Residue substitutions in a minibinder against a Bacillaceae enzyme

The target was a catechol 2,3-dioxygenase-like lactoylglutathione lyase family enzyme from Bacillaceae.

Target sequence: MQVSVISVGVHDMDQALSFYSEKLGIEVGSKKYYPEIVELKSSVPIILFAVDRKTEIEYEKDSYVAVGLNVESANDTIKDLKAKGVDLIFEEPVPFPLGMMTAAKDPSGNVVEFLEFNN

Starting minibinder sequence: GLEKLKERLGFGDLLMLGRIMFNIYTEAQRKVKAEDPNKKPTLKDYKDEVRKYPKNIREDVFEHMKSEQFRKLMKKNGSSDSDFDDLQ

Folding the sequences together gives this model.
């Protein structure tokens, strides 16, 4: 079996598109079924699908799946996302063996991680 | 440091070590911010979290904590170079 799609539940499709497309710069794919489902273009397609409620995830304590996004610079990503009012989990880059990272919550409370691979 | 880790560990092992470190960062940050939302973890705060792990994991995390990027993070938080002499 192989990963073919990542599906992310979002409580407000317009807020989700503002986050993933406008703020993160991810290209929108198909909007054929908007506002119920929207495709984001990625190496593995990301499907945003409408749900009724936000989630309340405590980072590294609750059970969840996090999308990890490759970035050129964790530090520049933090500066950009702070200016855009994004809910950051780490307000400074933190190191790990393969590089630097930060994390945020989308408007529905989903965790998104931003990974700079540079060592 | 990172070189010693990369000589012994594959890409998947380094990713897993990264997940452990994300937990360590989160736990230390949560502890200190409960006292003061603007407070940053010290090297001691991180070492206290690392010591909760099995020996093999602790050793590899401590080796990463010798890295240039981790030392830079800790110097921003007020740690000195001598604080790293007793990583165990």
């Amino acid at each position: 079996m192989q990963v073919s799609v990542i599906s992310v539940g979002v409580h407000d499709m317009d807020q989700a598109l503002s986050f993933y497309s406008e703020k993160l710069g991810i290209e929108v794919g198909s909007k054929k079924y908007y506002p119920e489902i929207v495709e984001l273009k990625s190496s593995v397609p990301i499907i945003l699908f409408a749900v009724d409620r936000k989630t309340e995830i405590e980072y590294e304590k609750d059970s969840y799946v996090a999308v990890g996004l490759n970035v050129e610079s964790a530090n520049d990503t933090i500066k950009d996302l702070k200016a855009k009012g994004v809910d950051l989990i780490f307000e400074e880059p933190v190191p790990f063996p393969l590089g630097m990272m930060t994390a945020a919550k989308d408007p529905s409370g989903n965790v998104v991680e931003f990974l700079e691979f540079n060592n | 440091g990172l070189e010693k880790l990369k000589e012994r560990l594959g890409f998947g092992d380094l990713l897993m070590l990264g997940r452990i470190m994300f937990n360590i960062y989160t736990e230390a940050q949560r502890k200190v911010k409960a006292e003061d939302p603007n407070k940053k973890p010290t090297l001691k705060d991180y070492k206290d979290e690392v010591r909760k792990y099995p020996k093999n994991i602790r050793e590899d995390v401590f080796e990463h904590m010798k890295s240039e990027q981790f030392r830079k993070l800790m110097k921003k938080n007020g740690s000195s170079d001598s604080d790293f002499d007793d990583l165990q």

All structures and outcomes here were computed predictions, not laboratory measurements.

Round 1 changed Met21 to Ile in the binder's second helix. The starting design had no reliable placement on the target, so the methionine had no assignable partners. The bottom line was poorer predicted binding. The variant could not be placed reliably either, and the starting design remained the reference, the best design so far.

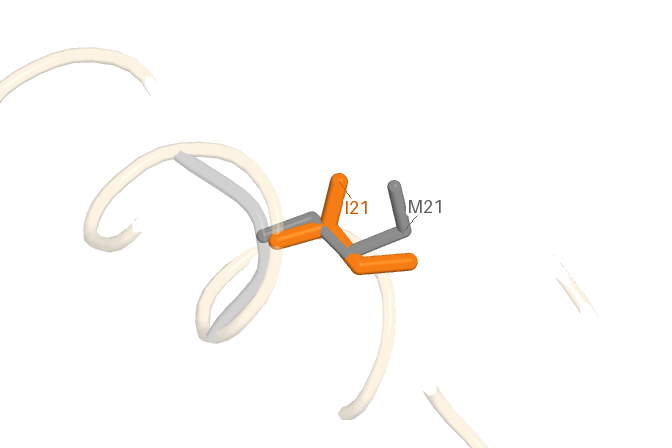
Met21 to Ile, with the old binder laid onto the new pose, the old side chain gray and the new one orange; target residues, blue in close-ups, are too distant to appear. Dashes in these pictures mark polar contacts in a single prediction; only those that persist from model to model count as bonds in the text.

Round 2 changed binder Phe11 to Leu, replacing a second-helix aromatic ring whose contacts were unknown. The predicted effect on binding was roughly neutral. The pose stayed uncertain, so the tie said little about what this position needed, and Phe11 was kept.

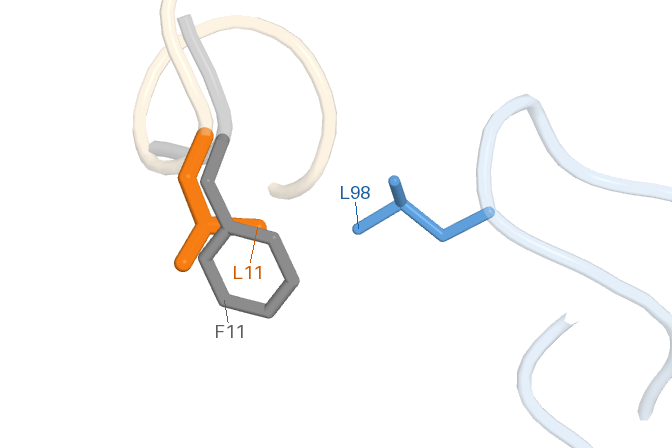
Phe11 to Leu, with target Leu98.

In round 3, binder Arg19, also in the second helix and without defined partners, was changed to Lys. The variant was expected to bind the target less well and was dropped. Lysine preserved the positive charge but lacked arginine's broad guanidinium group; without a dependable pose, no contact could explain the difference.

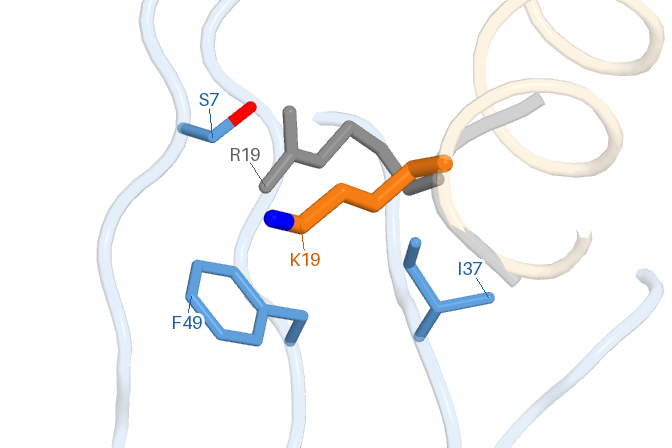
Arg19 to Lys, with the old binder laid onto the new pose and target Ser7, Ile37 and Phe49 drawn.

Round 4 changed binder Tyr25 to Gln, exchanging a ring on the same helix, its contacts still undetermined, for a flexible amide. By the model's reckoning, the variant was a weaker binder than the reference. Lost aromatic surface may have mattered, but neither design had a trustworthy pose to show it. Tyr25 stayed.

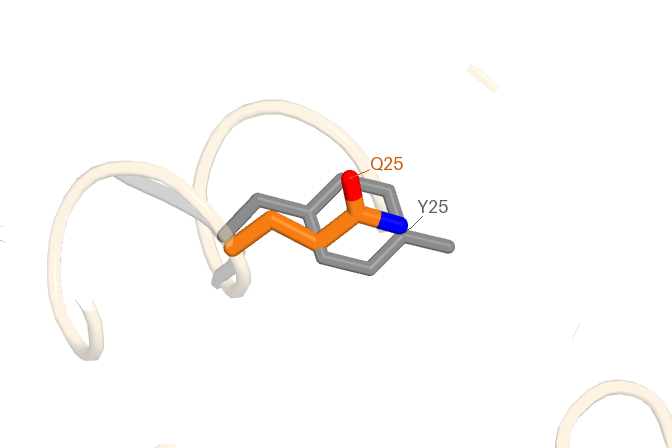
Tyr25 to Gln, with the old binder laid onto the new pose and no target residue near enough to draw.

Round 5 changed binder Gln29 to Glu, farther along the second helix, where no partners could yet be assigned. The result was poorer predicted binding, and Gln29 was retained. The substitution added a negative charge with little change in shape, but the binder's placement remained too uncertain to say what that charge faced.

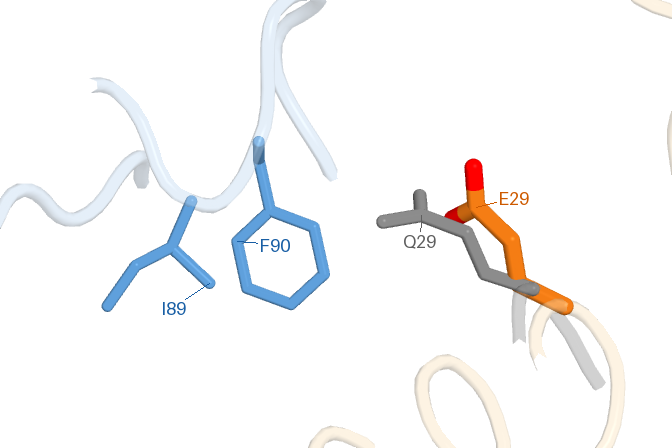
Gln29 to Glu, with target Ile89 and Phe90.

Round 6 changed Asn77 to His in the binder's fifth helix, where the asparagine likewise had no established contacts. The effect on predicted binding was strongly positive. The binder now took a well-defined pose, with His77 lying against target Glu92 and hydrogen bonding to it. Histidine's ring probably offered both the reach to meet the carboxylate and a flat surface to rest against this loop residue. The variant became the reference.

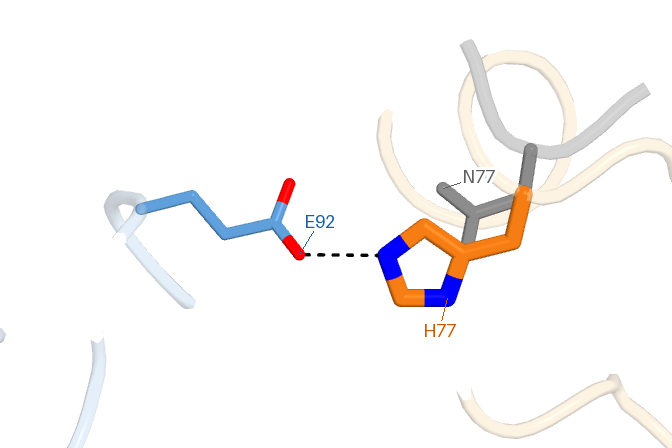
Asn77 to His, with target Glu92.

In round 7, binder Leu14 was changed to Met. From the second helix, the leucine had rested against target Pro97 and Leu98. The variant was predicted to bind worse and was set aside. Methionine touched the same pair, and binder Met21 gained contact with target Phe96 and Pro97, but binder Phe22 left target Tyr59 and binder Gln69 left target Pro95. The longer, more flexible chain may have reseated the helix at the expense of packing elsewhere.

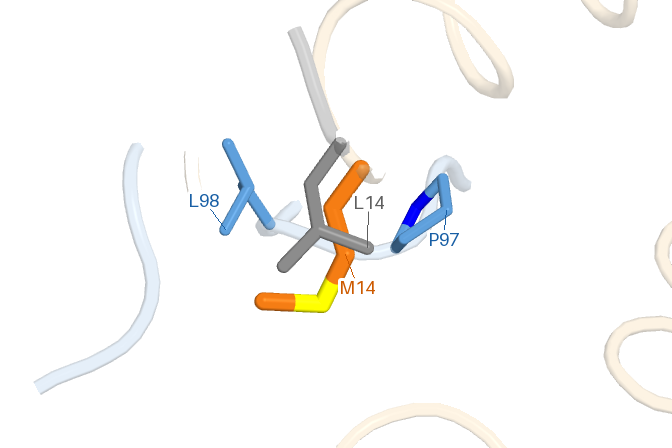
Leu14 to Met, with target Pro97 and Leu98.

Round 8 changed binder Tyr25 to Met. In the reference, the tyrosine nestled among target Phe90, Val94, Pro95 and Met101 and hydrogen bonded to the Pro95 backbone. The model rated the variant a far weaker binder, and it no longer settled reliably on the target. Neither methionine nor the earlier glutamine could supply a broad ring tipped with a hydroxyl, which suggested that this site favored that combination. The reference stood.

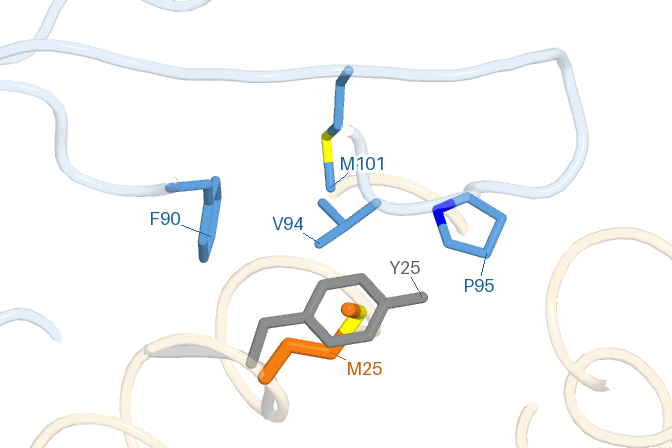
Tyr25 to Met, with the variant laid onto the earlier pose beside target Phe90, Val94, Pro95 and Met101.

Round 9 changed His64 to Phe in the binder's fourth helix. The histidine had lain along target Pro95, Phe96 and Pro97, with a hydrogen bond to the Pro95 backbone. The bottom line was improved predicted binding. Phenylalanine covered the same residues without the hydrogen bond. Proline rings tend to stack well against aromatic faces, so a larger, less polar ring probably repaid that loss. Phe64 joined His77 in the reference.

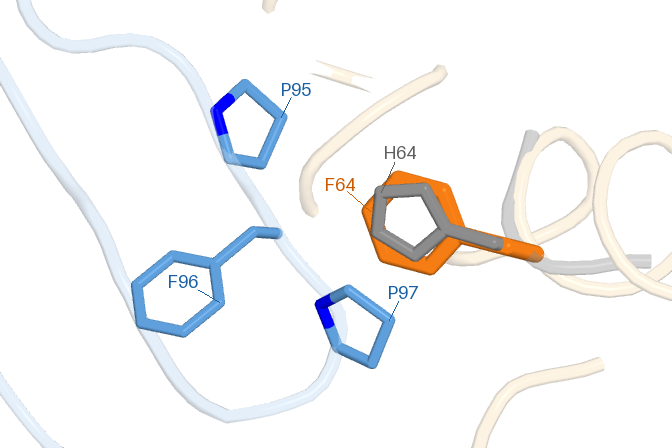
His64 to Phe, with target Pro95, Phe96 and Pro97.

In round 10, Leu15 of the binder's second helix, which touched target Leu98 and Phe117, was changed to Lys. The computed effect on binding was strongly negative. Lysine kept Leu98 but lost Phe117, as did binder Phe11, and binder Arg19 lost its hydrogen bond to target Tyr64. New salt bridges from binder Arg19 and Glu27 to target Glu60 and Lys61, respectively, did not compensate. A charged group probably suited the nonpolar patch poorly, and Leu15 was kept.

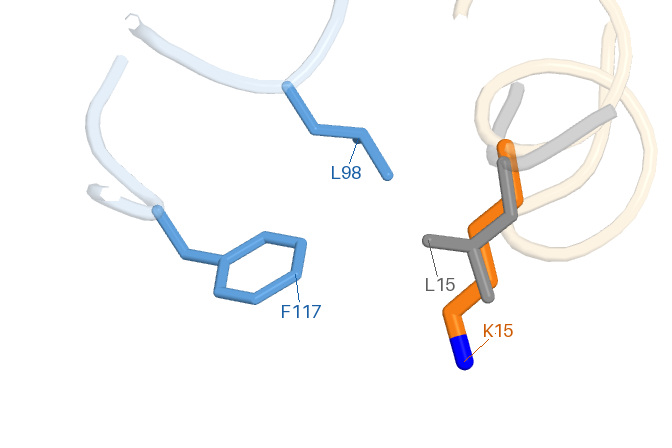
Leu15 to Lys, with target Leu98 and Phe117.

Round 11 changed binder Phe70 to Ile, at a fifth-helix position resting on target Pro95. The variant was expected to bind much worse and was discarded. Isoleucine still touched Pro95, but other contacts rearranged: binder Phe22 exchanged target Ile89 and Phe90 for Phe96, and binder Arg19 traded its bond to target Tyr64 for a salt bridge with Glu60. A branched side chain may have seated the binder less well on the proline than a flat ring did.

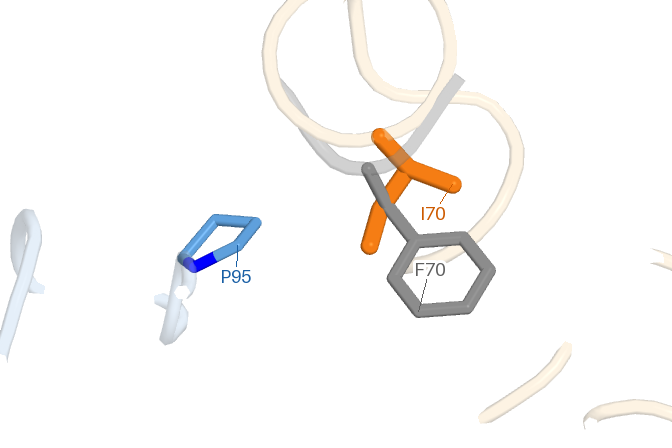
Phe70 to Ile, with target Pro95.

Round 12 changed binder Leu15 to Arg, again replacing the partner of target Leu98 and Phe117. By the model's reckoning, this was a much weaker binder than the reference. Arginine only grazed Leu98, while binder Phe11 lost target Phe117 and binder Phe22 lost target Ile89. With both long, positive side chains faring badly, the patch appeared to prefer a compact hydrocarbon. The reference was unchanged.

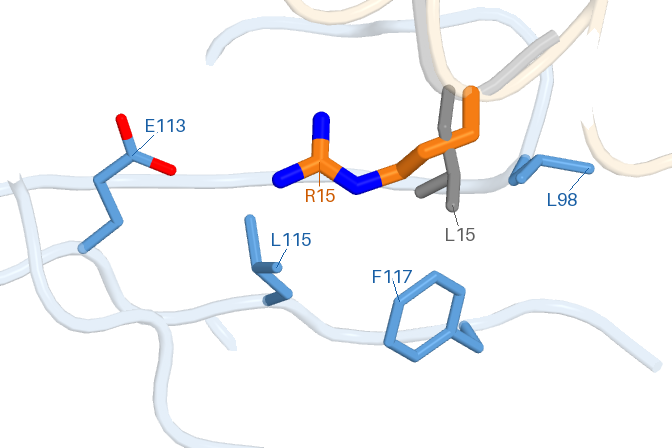
Leu15 to Arg, with target Leu98, Glu113, Leu115 and Phe117.

Round 13 changed binder Phe64 to Leu, where the ring had covered target Pro95, Phe96 and Pro97. The result was far poorer predicted binding, and the model could no longer place the binder with confidence. Histidine and phenylalanine had both supported a defined pose, so this loop seemed to need a flat ring, with hydrophobicity alone insufficient. Phe64 stayed.

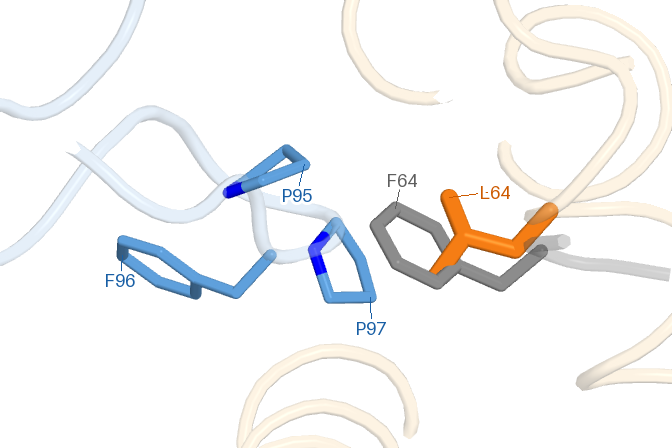
Phe64 to Leu, with target Pro95, Phe96 and Pro97.

In round 14, binder Thr26 was changed to Ala. This second-helix threonine had contacted target Tyr59 and Phe90. The effect on modelled binding was positive. Alanine kept both partners and added Glu60. Binder Arg19 gained target Tyr59, and binder Phe22 gained target Phe96 and Leu115 while leaving Ile89; binder Phe11 and Leu17 lost target Phe117 and Pro97, respectively. The smaller side chain probably let this part of the helix settle closer. Ala26 was carried into the reference.

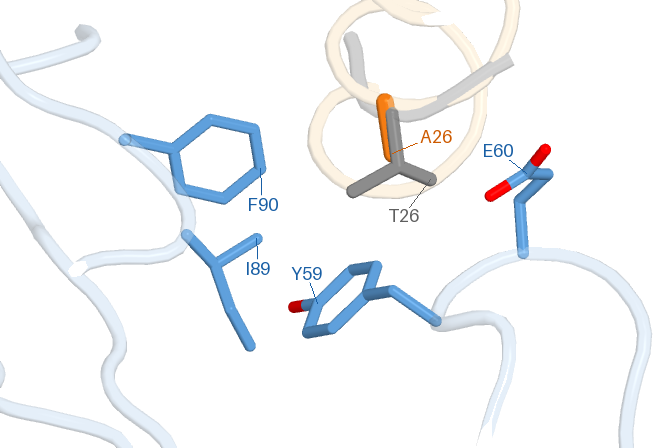
Thr26 to Ala, with target Tyr59, Glu60, Ile89 and Phe90.

Round 15 changed binder Arg19 to Gln. On the target, the arginine had leaned against Tyr59, hydrogen bonded to Tyr64 and formed a salt bridge with Glu113. The variant was predicted to bind far worse. Glutamine merely brushed Tyr64 and Glu113, the binder moved, and its Phe22 and Ala26 lost some packing. Since lysine had also fared worse, although before any pose was defined, arginine's reach and guanidinium group probably mattered alongside its charge. Arg19 was retained.

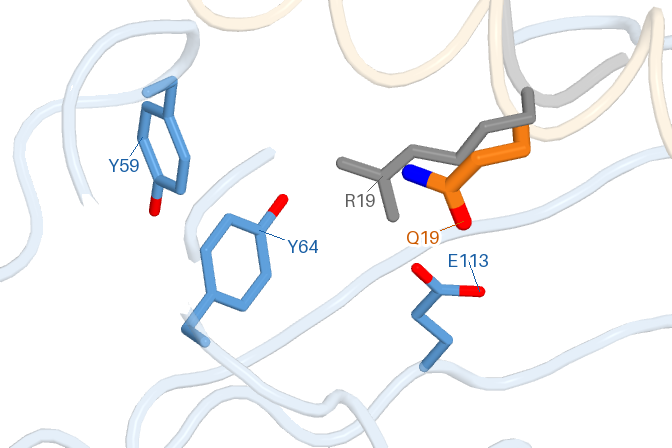
Arg19 to Gln, with target Tyr59, Tyr64 and Glu113.

Round 16 changed binder Ala26 to Val, where the alanine sat against target Tyr59, Glu60 and Phe90. The model judged the variant a weaker binder than the reference, and it was not kept. Valine had the same neighbors and new contacts formed elsewhere, but binder Arg19 left target Tyr59 and Tyr64 for Glu60, and binder Phe22 lost target Leu115. Valine, like threonine, branches next to the backbone, so bulk there probably hindered the helix's fit.

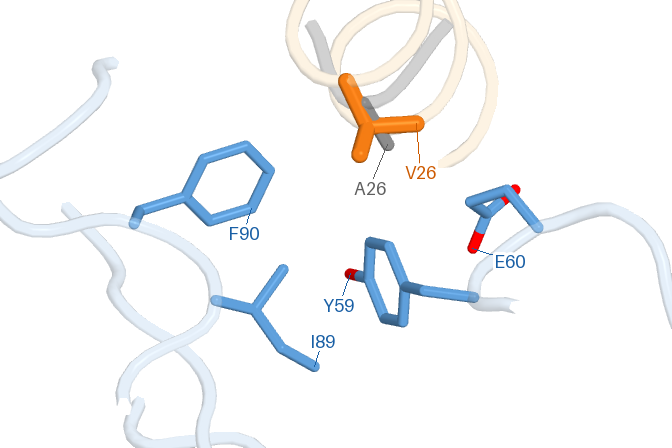
Ala26 to Val, with target Tyr59, Glu60, Ile89 and Phe90.

The best design overall combined Thr26 to Ala, His64 to Phe and Asn77 to His. It had a confidently modelled interface and far better predicted binding than the start.

Final minibinder sequence: GLEKLKERLGFGDLLMLGRIMFNIYAEAQRKVKAEDPNKKPTLKDYKDEVRKYPKNIREDVFEFMKSEQFRKLMKKHGSSDSDFDDLQ

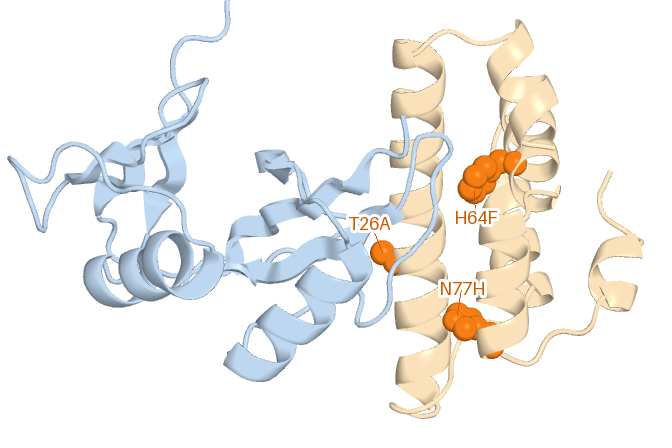
The final complex, with the target pale blue, the binder pale orange and the substituted side chains Ala26, Phe64 and His77 as orange spheres.

Against this target, the predictions favored aromatic rings around the loop containing Pro95: binder Tyr25, Phe64 and Phe70. They also favored leucines at binder positions 14 and 15 for the nonpolar patch of target Pro97, Leu98 and Phe117, and a small alanine at binder position 26 against target Tyr59 and Phe90. Binder Phe22 lay among target Tyr59, Phe96, Met101 and Leu115, though no substitution tested it.

The preferred polar anchors were binder Arg19, reaching target Tyr64 and Glu113, and binder His77, meeting target Glu92. The changes to avoid, by these predictions, were replacing the rings around target Pro95 with nonaromatic side chains and, on the binder, putting methionine at 14, positive charge at 15, a shorter side chain at 19 or branched bulk at 26.